Antibody variants against the RCK domain of KtrA

The binder covers a patch of β-strands, with flanking helices and loops, on the N-terminal RCK domain of Bacillus subtilis Ktr system potassium uptake protein A. This surface mixes nonpolar side chains with polar and acidic ones. All structures and outcomes here come from computation, not experiment.

Target sequence: NKQFAVIGLGRFGGSICKELHRMGHEVLAVDINEEKVNAYASYATHAVIANATEENELLSLGIRNFEYVIVAIGANIQASTLTTLLLKELDIPNIWVKAQNYYHHKVLEKIGADRII

Starting antibody Fv: VH: EVQLVESGGGLVQPGRSLRLSCTASGFDFGWAFIDWVRQAPGKGLEWVAEIKGSWNNYHTEYAESVKGRFTISRDDSKSIVYLQMNSLRTEDTALYYCTRPNRIGGLYVIFPDGPVWGKGTTVTVSS VL: DIQMTQSPSSVSASVGDRVTITCRASQSISSNLNWYQQKPGKAPKLLIYKASSLQSGVPSRFSGSGSGTDFTLTISSLQPEDFASYFCQQYYSDPLTFGGGTKVEME

Folding the sequences together gives this model.
């Protein structure tokens, strides 16, 4: 019974939320898009409308108390990269990130993502 | 069924103390923020206090009008939030609601069942 | 503290009327504003969140607009069940603060 945060509730992030919920884990689900948050609210302990590229919003979420944070931001590589950097600076123990392409993967490696999908 | 039920209200003299309880059921209590909001007879709503959940280190916040006199606390094993009200004044007379707010700080939280309010418990502070 | 100034304090209206209620914050609160409806003896009911998003189950005659400091709740065609008090509430920063309320009364 672990605590996960999922940032980005597209097809990949949403699927992760559903699976973690089915497994009985506590899930913080986050997206800037209200409709996506609404769609996955029933699969999360908290489903929150937030901009993960803003450090103050990450801190408000209580993100530092999460052992696993999954960055599943879709097409916006800049947002994914910045979010990953912020999470690394906040000393999150396990940062898992979905890479969109080869160069995105390379950047995430440099930042120090713990697992790149 | 998601519920919040307040208790502990009553008639007390100024300067005395009273403890309100808010009993929660039907949702994941330990992660939830719980607020107390009061409404004086014929008046608007006034936020009183908040206790945050475990993800936010159970931090508490108070309205300036009650700071130093009221203490909010929680017992997650019983799914209860308490409001200890000391040094009561006549202006504390109100219907006290507990609520699970749809927010984390300045961020909006979407719950499938929406915001939850209890029916309130009345506190009357009078000589 | 962020003060929420709500106007008017009351409005007399008839069924079918368009009713507009405004709320002004003493500083920018972005779009972090809720609108509540409250009937006598009942707990507040959320109508609008994030300034303009309609809560599930709330009729579409209710709408919200604005950002920053100036916000508006509009009831496009007043119904008999809409005679009630309405409150804005900011959640941008602690302490949470409410507007003073607007009582919508039958003319």
């Amino acid at each position: 019974n672990k605590q996960f945060a999922v940032i980005g509730l597209g097809r990949f992030g949403g699927s992760i939320c559903k699976e973690l919920h089915r497994m009985g884990h506590e899930v913080l689900a986050v997206d800037i898009n209200e409709e996506k948050v609404n769609a996955y609210a029933s699969y999360a302990t908290h489903a929150v409308i937030a901009n993960a590229t803003e450090e103050n919003e990450l801190l408000s979420l209580g993100i530092r108390n999460f052992e696993y944070v999954i960055v599943a931001i879709g097409a916006n590589i800049q947002a994914s990269t910045l979010t990953t950097l912020l999470l690394k600076e906040l000393d999150i123990p396990n940062i898992w990130v979905k890479a969109q392409n080869y160069y995105h993967h390379k950047v995430l490696e440099k930042i120090g993502a713990d697992r790149i999908i | 069924e998601v519920q919040l039920v307040e208790s502990g209200g009553g008639l007390v003299q100024p300067g005395r103390s009273l403890r309100l309880s808010c009993t929660a059921s039907g949702f994941d209590f330990g992660w939830a923020f719980i607020d107390w909001v009061r409404q004086a007879p014929g008046k608007g709503l006034e936020w009183v206090a908040e206790i945050k959940g475990s993800w936010n280190n159970y931090h508490t916040e108070y309205a300036e009008s009650v700071k130093g006199r009221f203490t909010i606390s929680r017992d997650d094993s019983k799914s209860i939030v308490y409001l200890q009200m000391n040094s009561l004044r006549t202006e504390d007379t109100a219907l006290y609601y507990c609520t699970r707010p749809n927010r984390i700080g300045g961020l909006y939280v979407i719950f499938p069942d929406g915001p939850v309010w209890g029916k309130g418990t009345t506190v009357t502070v009078s000589s | 503290d962020i003060q929420m100034t709500q106007s008017p304090s009351s409005v007399s209206a008839s069924v079918g009327d368009r009713v507009t209620i405004t709320c002004r914050a003493s500083q920018s609160i972005s779009s972090n504003l809720n609108w509540y409806q409250q009937k006598p003896g009942k707990a507040p009911k959320l109508l609008i969140y994030k300034a303009s998003s309609l809560q599930s189950g709330v009729p579409s005659r209710f709408s919200g607009s604005g950002s920053g400091t100036d916000f508006t709740l509009t009831i496009s065609s007043l119904q008999p069940e809409d005679f009630a008090s309405y409150f804005c509430q900011q959640y941008y920063s602690d302490p949470l603060t409410f507007g003073g309320g607007t009582k919508v009364e039958m003319e």

Numbering runs sequentially along each chain, following no antibody scheme.

Trial 1. Against the target, the heavy-chain I104L form is predicted to perform worse than the running best, here the starting design. This CDR-H3 residue leaves target His46 for Ser60 and Leu61, while heavy-chain Ile110 loses target Ala41. Side-chain size is unchanged, so the different branching may be responsible.

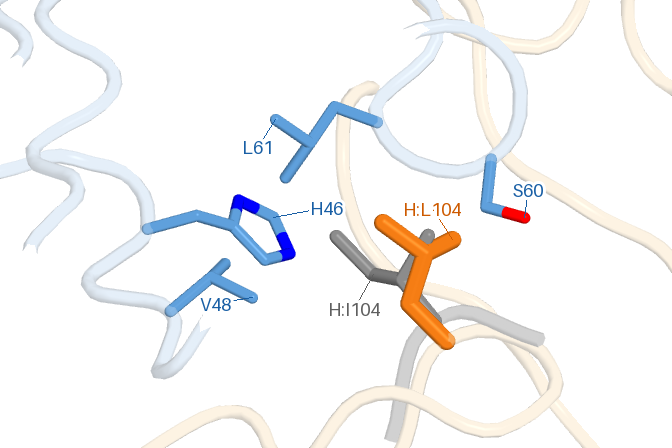
Heavy-chain I104L, with the old side chain gray, the new one orange, and target His46, Val48, Ser60 and Leu61 blue. In every panel, a dashed line is a polar contact in that particular model; the text counts only contacts that most of the models share.

Trial 2. The heavy-chain W55L variant gains greatly in predicted affinity and becomes the running best. In CDR-H2, leucine retains the contact with target Phe66 and the backbone hydrogen bond to Asn65, but releases Leu28, Thr45 and His46. Heavy-chain Trp31 now reaches target Val27, Leu28 and His46, suggesting that the smaller neighbor lets its ring settle across the strands.

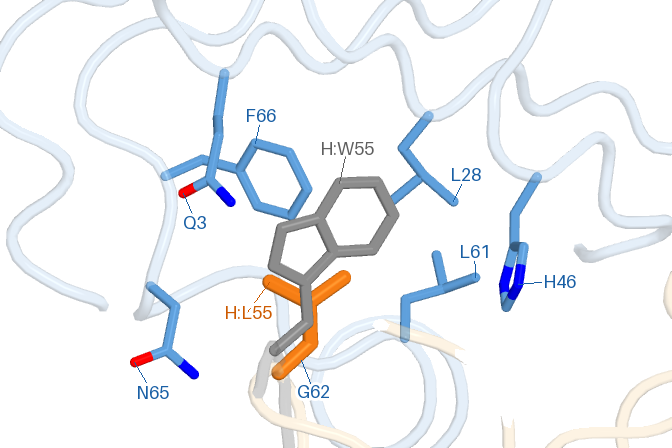
Heavy-chain W55L with target Leu28, His46, Asn65 and Phe66.

Trial 3. Carrying heavy-chain I104M/I110V, the binder is expected to attach slightly more firmly, and both CDR-H3 mutations are kept. Residue 104, lying against target Val48 and Leu61 in the running best, now meets His46 and Leu61. Heavy-chain Val110 preserves isoleucine's contacts with target Val37, Asn38, Ala41 and Ile49, and its backbone bond to Ala47. Neither mutation can be credited alone.

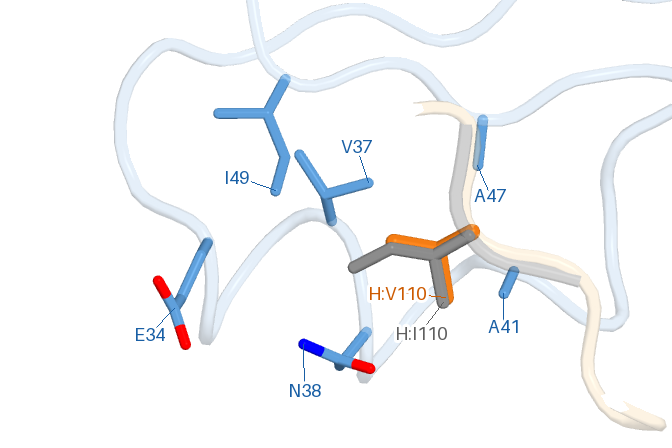
Heavy-chain I110V with target Val37, Asn38, Ala41 and Ile49.

Trial 4. Heavy-chain D28K probably leaves modelled binding just as tight, and is not kept. This CDR-H1 residue still touches target Thr45 and adds a salt bridge to Glu26, while heavy-chain Met104 loses target His46. The charge pair may barely repay the cost of shedding water.

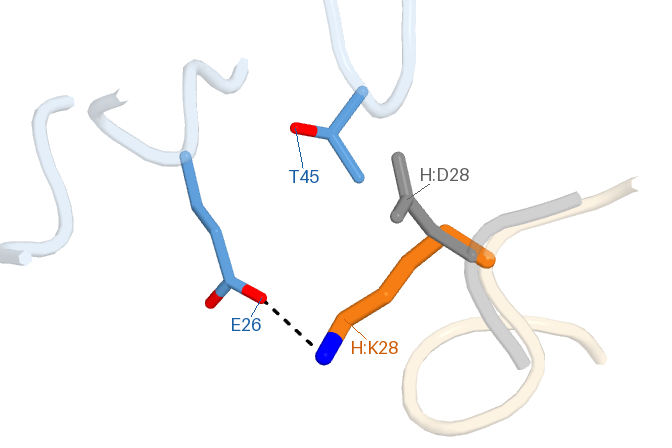
Heavy-chain D28K with target Glu26 and Thr45.

Trial 5. The form with heavy-chain D28K/P101A and light-chain L96V is predicted to outperform the running best, and replaces it. Heavy-chain Lys28 touches only target Thr45, as aspartate does. The other sites, in CDR-H3 and CDR-L3, have no stable target contact before or after. The contacts leave this gain unexplained, although D28K's neutrality alone hints that the other mutations matter.

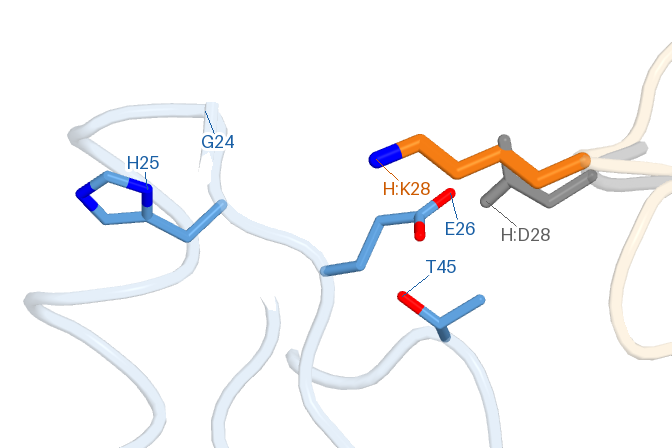
Heavy-chain D28K with target Gly24, His25, Glu26 and Thr45.

Trial 6. The variant with heavy-chain N102D and light-chain S31N keeps its predicted affinity and is set aside. Neither site, in CDR-H3 and CDR-L1, steadily engages the target in either form. Light-chain Tyr49 moves its hydrogen bond from target Asn38 to Glu34, apparently an even exchange.

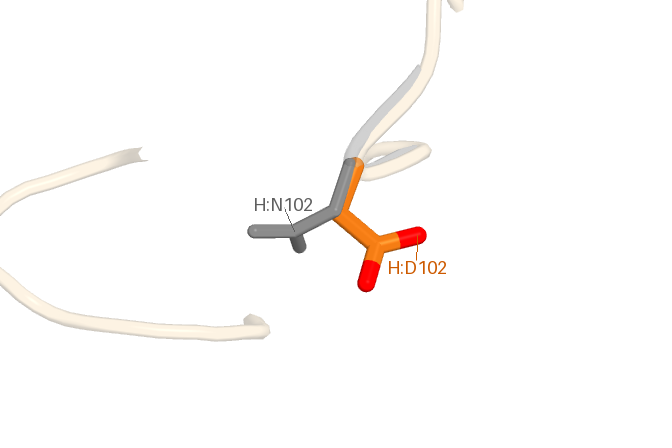
Heavy-chain N102D, with no target residue near enough to draw.

Trial 7. Carrying heavy-chain W31K/V109L, the binder is expected to attach far less firmly. In CDR-H1, lysine forms a salt bridge with target Glu26 and a backbone hydrogen bond to His46, but abandons Gln3, Val27, Leu28 and Phe66. In CDR-H3, Leu109 loses target Val48; heavy-chain Leu55 also leaves target Asn65 and Phe66. The new polar bonds seem a poor substitute for broad packing.

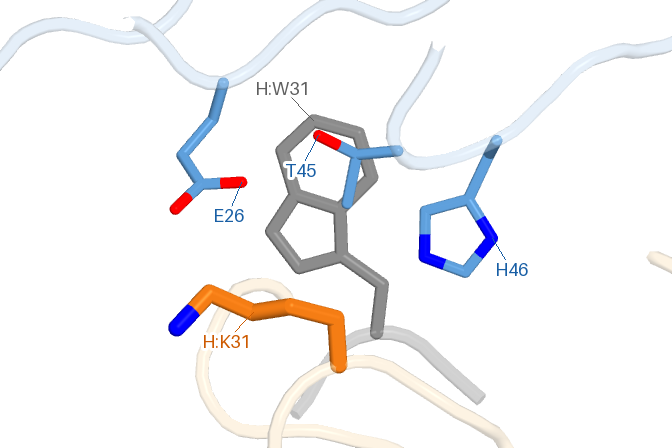
Heavy-chain W31K, the old binder overlaid on the new pose, with target Glu26, Thr45 and His46.

Trial 8. Heavy-chain K28Y/W31Y/L107F leaves modelled binding far weaker. The tyrosines hydrogen-bond to target Glu26 and Gln3 respectively, but packing at position 31 shrinks to target Thr45 and His46. In CDR-H3, Phe107 retains leucine's partners, while Val109 loses target Val48 and Val110 loses target Ile49. Both a smaller ring at 31 and extra bulk at 107 could contribute.

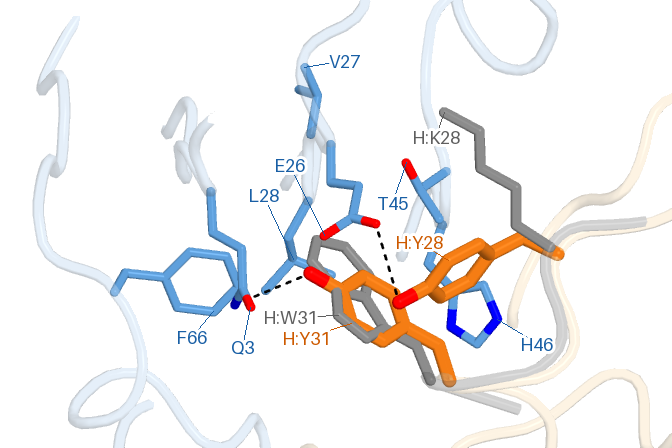
Heavy-chain K28Y/W31Y with target Gln3, Glu26, Thr45 and His46.

Trial 9. Against the target, the heavy-chain W31T/L55Y form is computed to perform worse than the running best. Threonine rests only on target Thr45, with a backbone hydrogen bond to His46. Tyrosine reaches target Gln3 and hydrogen-bonds to Glu26, which apparently cannot replace the surface tryptophan covers.

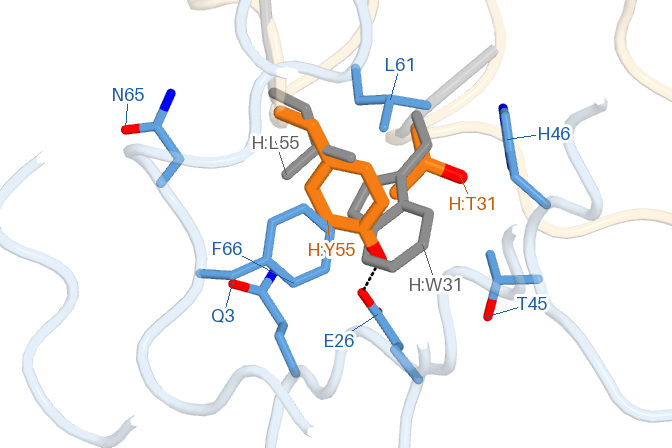
Heavy-chain W31T/L55Y with target Gln3, Glu26, Thr45 and Phe66.

Trial 10. The heavy-chain K28N/L55S/A101P variant loses predicted affinity. Asparagine adds a hydrogen bond to target Glu26, serine retains target Asn65 and Phe66, and the restored proline makes no lasting contact. Light-chain Lys50 loses target Ile49. Serine may bury less nonpolar surface, or proline may constrain CDR-H3.

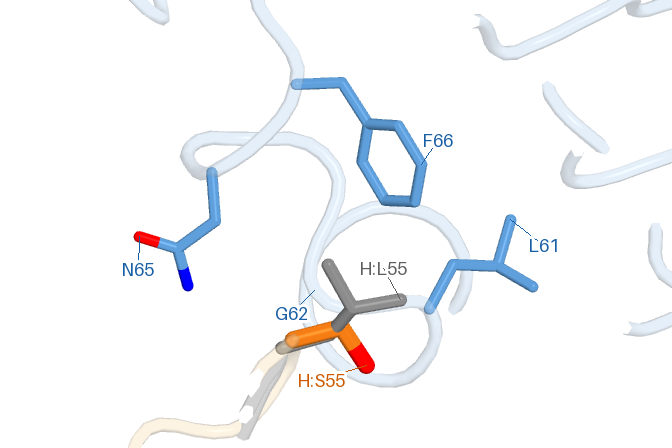
Heavy-chain L55S with target Leu61, Gly62, Asn65 and Phe66.

Trial 11. Carrying heavy-chain K28N alone, the binder is expected to attach about as firmly, so lysine stays. Asparagine keeps target Thr45 and again bonds to Glu26, without evident benefit. This points to L55S, A101P or both in the previous loss.

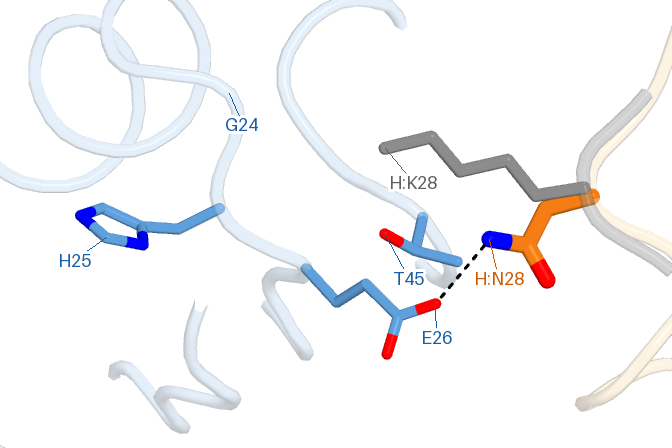
Heavy-chain K28N with target Gly24, His25, Glu26 and Thr45.

Trial 12. Heavy-chain N57T/F111H probably leaves computed binding just as tight, and is not adopted. In CDR-H2, residue 57 gives up only a glancing contact with target Asn65. In CDR-H3, histidine lies against target His46 as phenylalanine does, so either ring appears adequate.

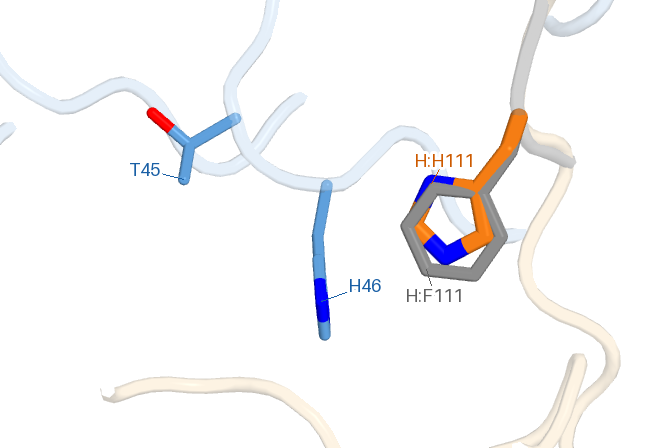
Heavy-chain F111H with target Thr45 and His46.

Trial 13. The heavy-chain W31M/P112T form is predicted to perform worse than the running best. Methionine holds target Gln3, Glu26 and Thr45 but loses Val27, Leu28, His46 and Phe66. In CDR-H3, threonine keeps proline's contacts with target Ala41 and Ser42, though the nearby valines lose target Val48 and Ala41. A flexible nonpolar chain seemingly cannot stand in for a broad ring.

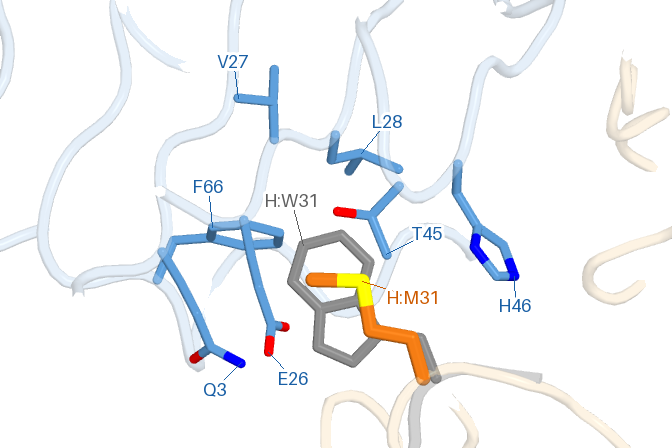
Heavy-chain W31M with target Gln3, Glu26, Leu28 and Thr45.

Trial 14. The heavy-chain W31R/A32Q/V110H variant suffers a large loss of predicted affinity. Arginine pairs with target Glu26 but covers less than tryptophan. Next door, glutamine trades alanine's faint touch on target His46 for a hydrogen bond to the Thr45 backbone. Histidine bonds to target Asn38 while losing Val37, Ala41 and Ile49. Lost nonpolar packing in both loops is a plausible cause.

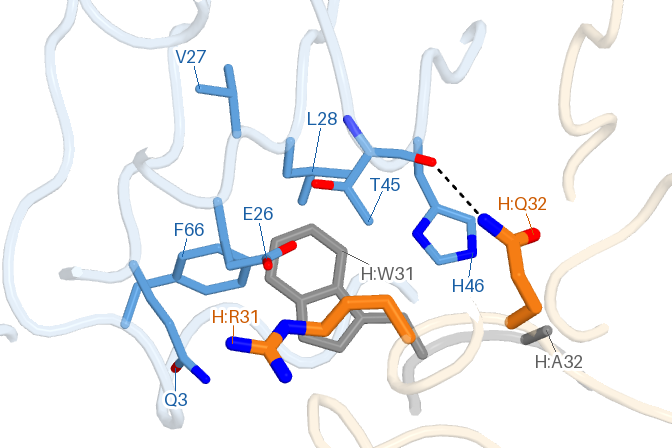
Heavy-chain W31R/A32Q with target Gln3, Glu26, Thr45 and His46.

Trial 15. Carrying heavy-chain G106N and light-chain P95S, the binder is expected to attach with similar firmness, and the running best stands. In CDR-H3, asparagine only grazes target Ser60, where glycine has no stable contact. The CDR-L3 site stays out of the interface.

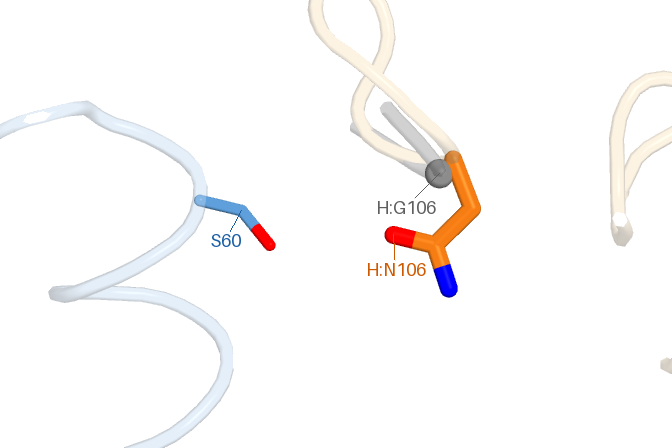
Heavy-chain G106N with target Ser60.

Trial 16. Heavy-chain L107T/V110Q leaves modelled binding less tight. Threonine keeps target Ala50, Glu57 and Leu61 but loses Val48 and Ser60. Glutamine retains the backbone bond to target Ala47, yet swaps valine's packing for a hydrogen bond to Asn38. Both polar side chains likely fit these largely nonpolar spots poorly, though their effects are not separated.

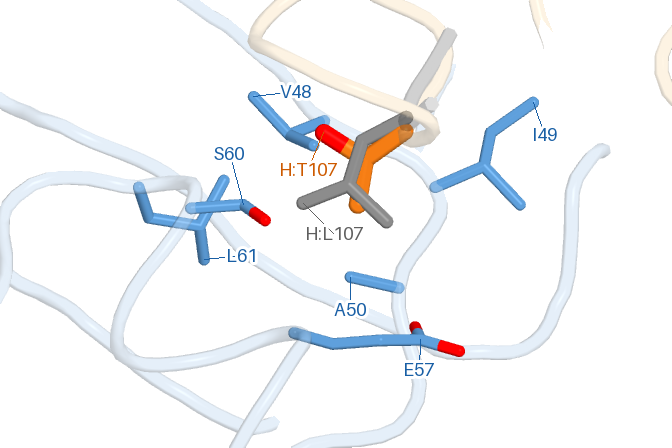
Heavy-chain L107T with target Val48, Ala50, Glu57, Ser60 and Leu61.

The best design overall comes from trial 5, carrying heavy-chain D28K/W55L/P101A/I104M/I110V and light-chain L96V. It is predicted to bind far better than the start, with a confidently modelled interface.

Final sequence: VH: EVQLVESGGGLVQPGRSLRLSCTASGFKFGWAFIDWVRQAPGKGLEWVAEIKGSLNNYHTEYAESVKGRFTISRDDSKSIVYLQMNSLRTEDTALYYCTRANRMGGLYVVFPDGPVWGKGTTVTVSS VL: DIQMTQSPSSVSASVGDRVTITCRASQSISSNLNWYQQKPGKAPKLLIYKASSLQSGVPSRFSGSGSGTDFTLTISSLQPEDFASYFCQQYYSDPVTFGGGTKVEME

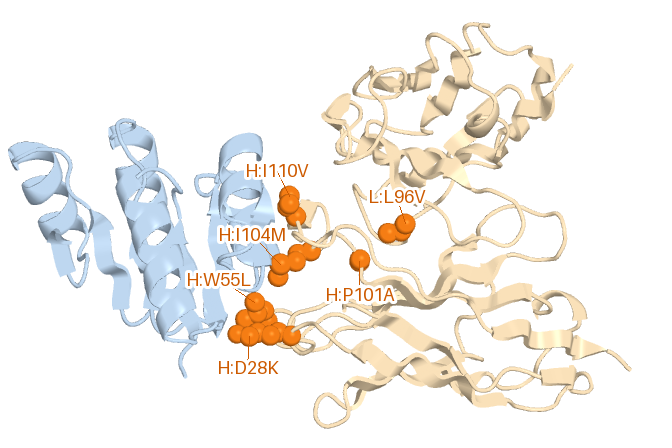
The final complex, target pale blue and binder pale orange, with side chains that differ from the start as orange spheres.

The predictions favor broad packing across the target's strands. Heavy-chain Trp31 supplies it, spanning target Gln3, Glu26 to Leu28, Thr45, His46 and Phe66, with medium-sized leucine at heavy-chain 55 apparently leaving it room. Every variant lacking Trp31 fares worse, although each carries other mutations too.

In CDR-H3, they favor aliphatic side chains at 104, 107, 109 and 110 against target Val37, Ala41, Val48, Ile49 and Leu61. Heavy-chain Tyr108 and Val110 pair their backbones with target Ile49 and Ala47, and either tested ring serves at heavy-chain 111. Light-chain Tyr49 and Ser53 add hydrogen bonds to target Asn38 and Glu34.

Heavy-chain 28 tolerates aspartate, lysine or asparagine, and bonding to target Glu26 brings no clear predicted gain. The predictions argue against tryptophan at heavy-chain 55, leucine at 104, and trading nonpolar coverage at 31, 107 or 110 for polar or charged groups.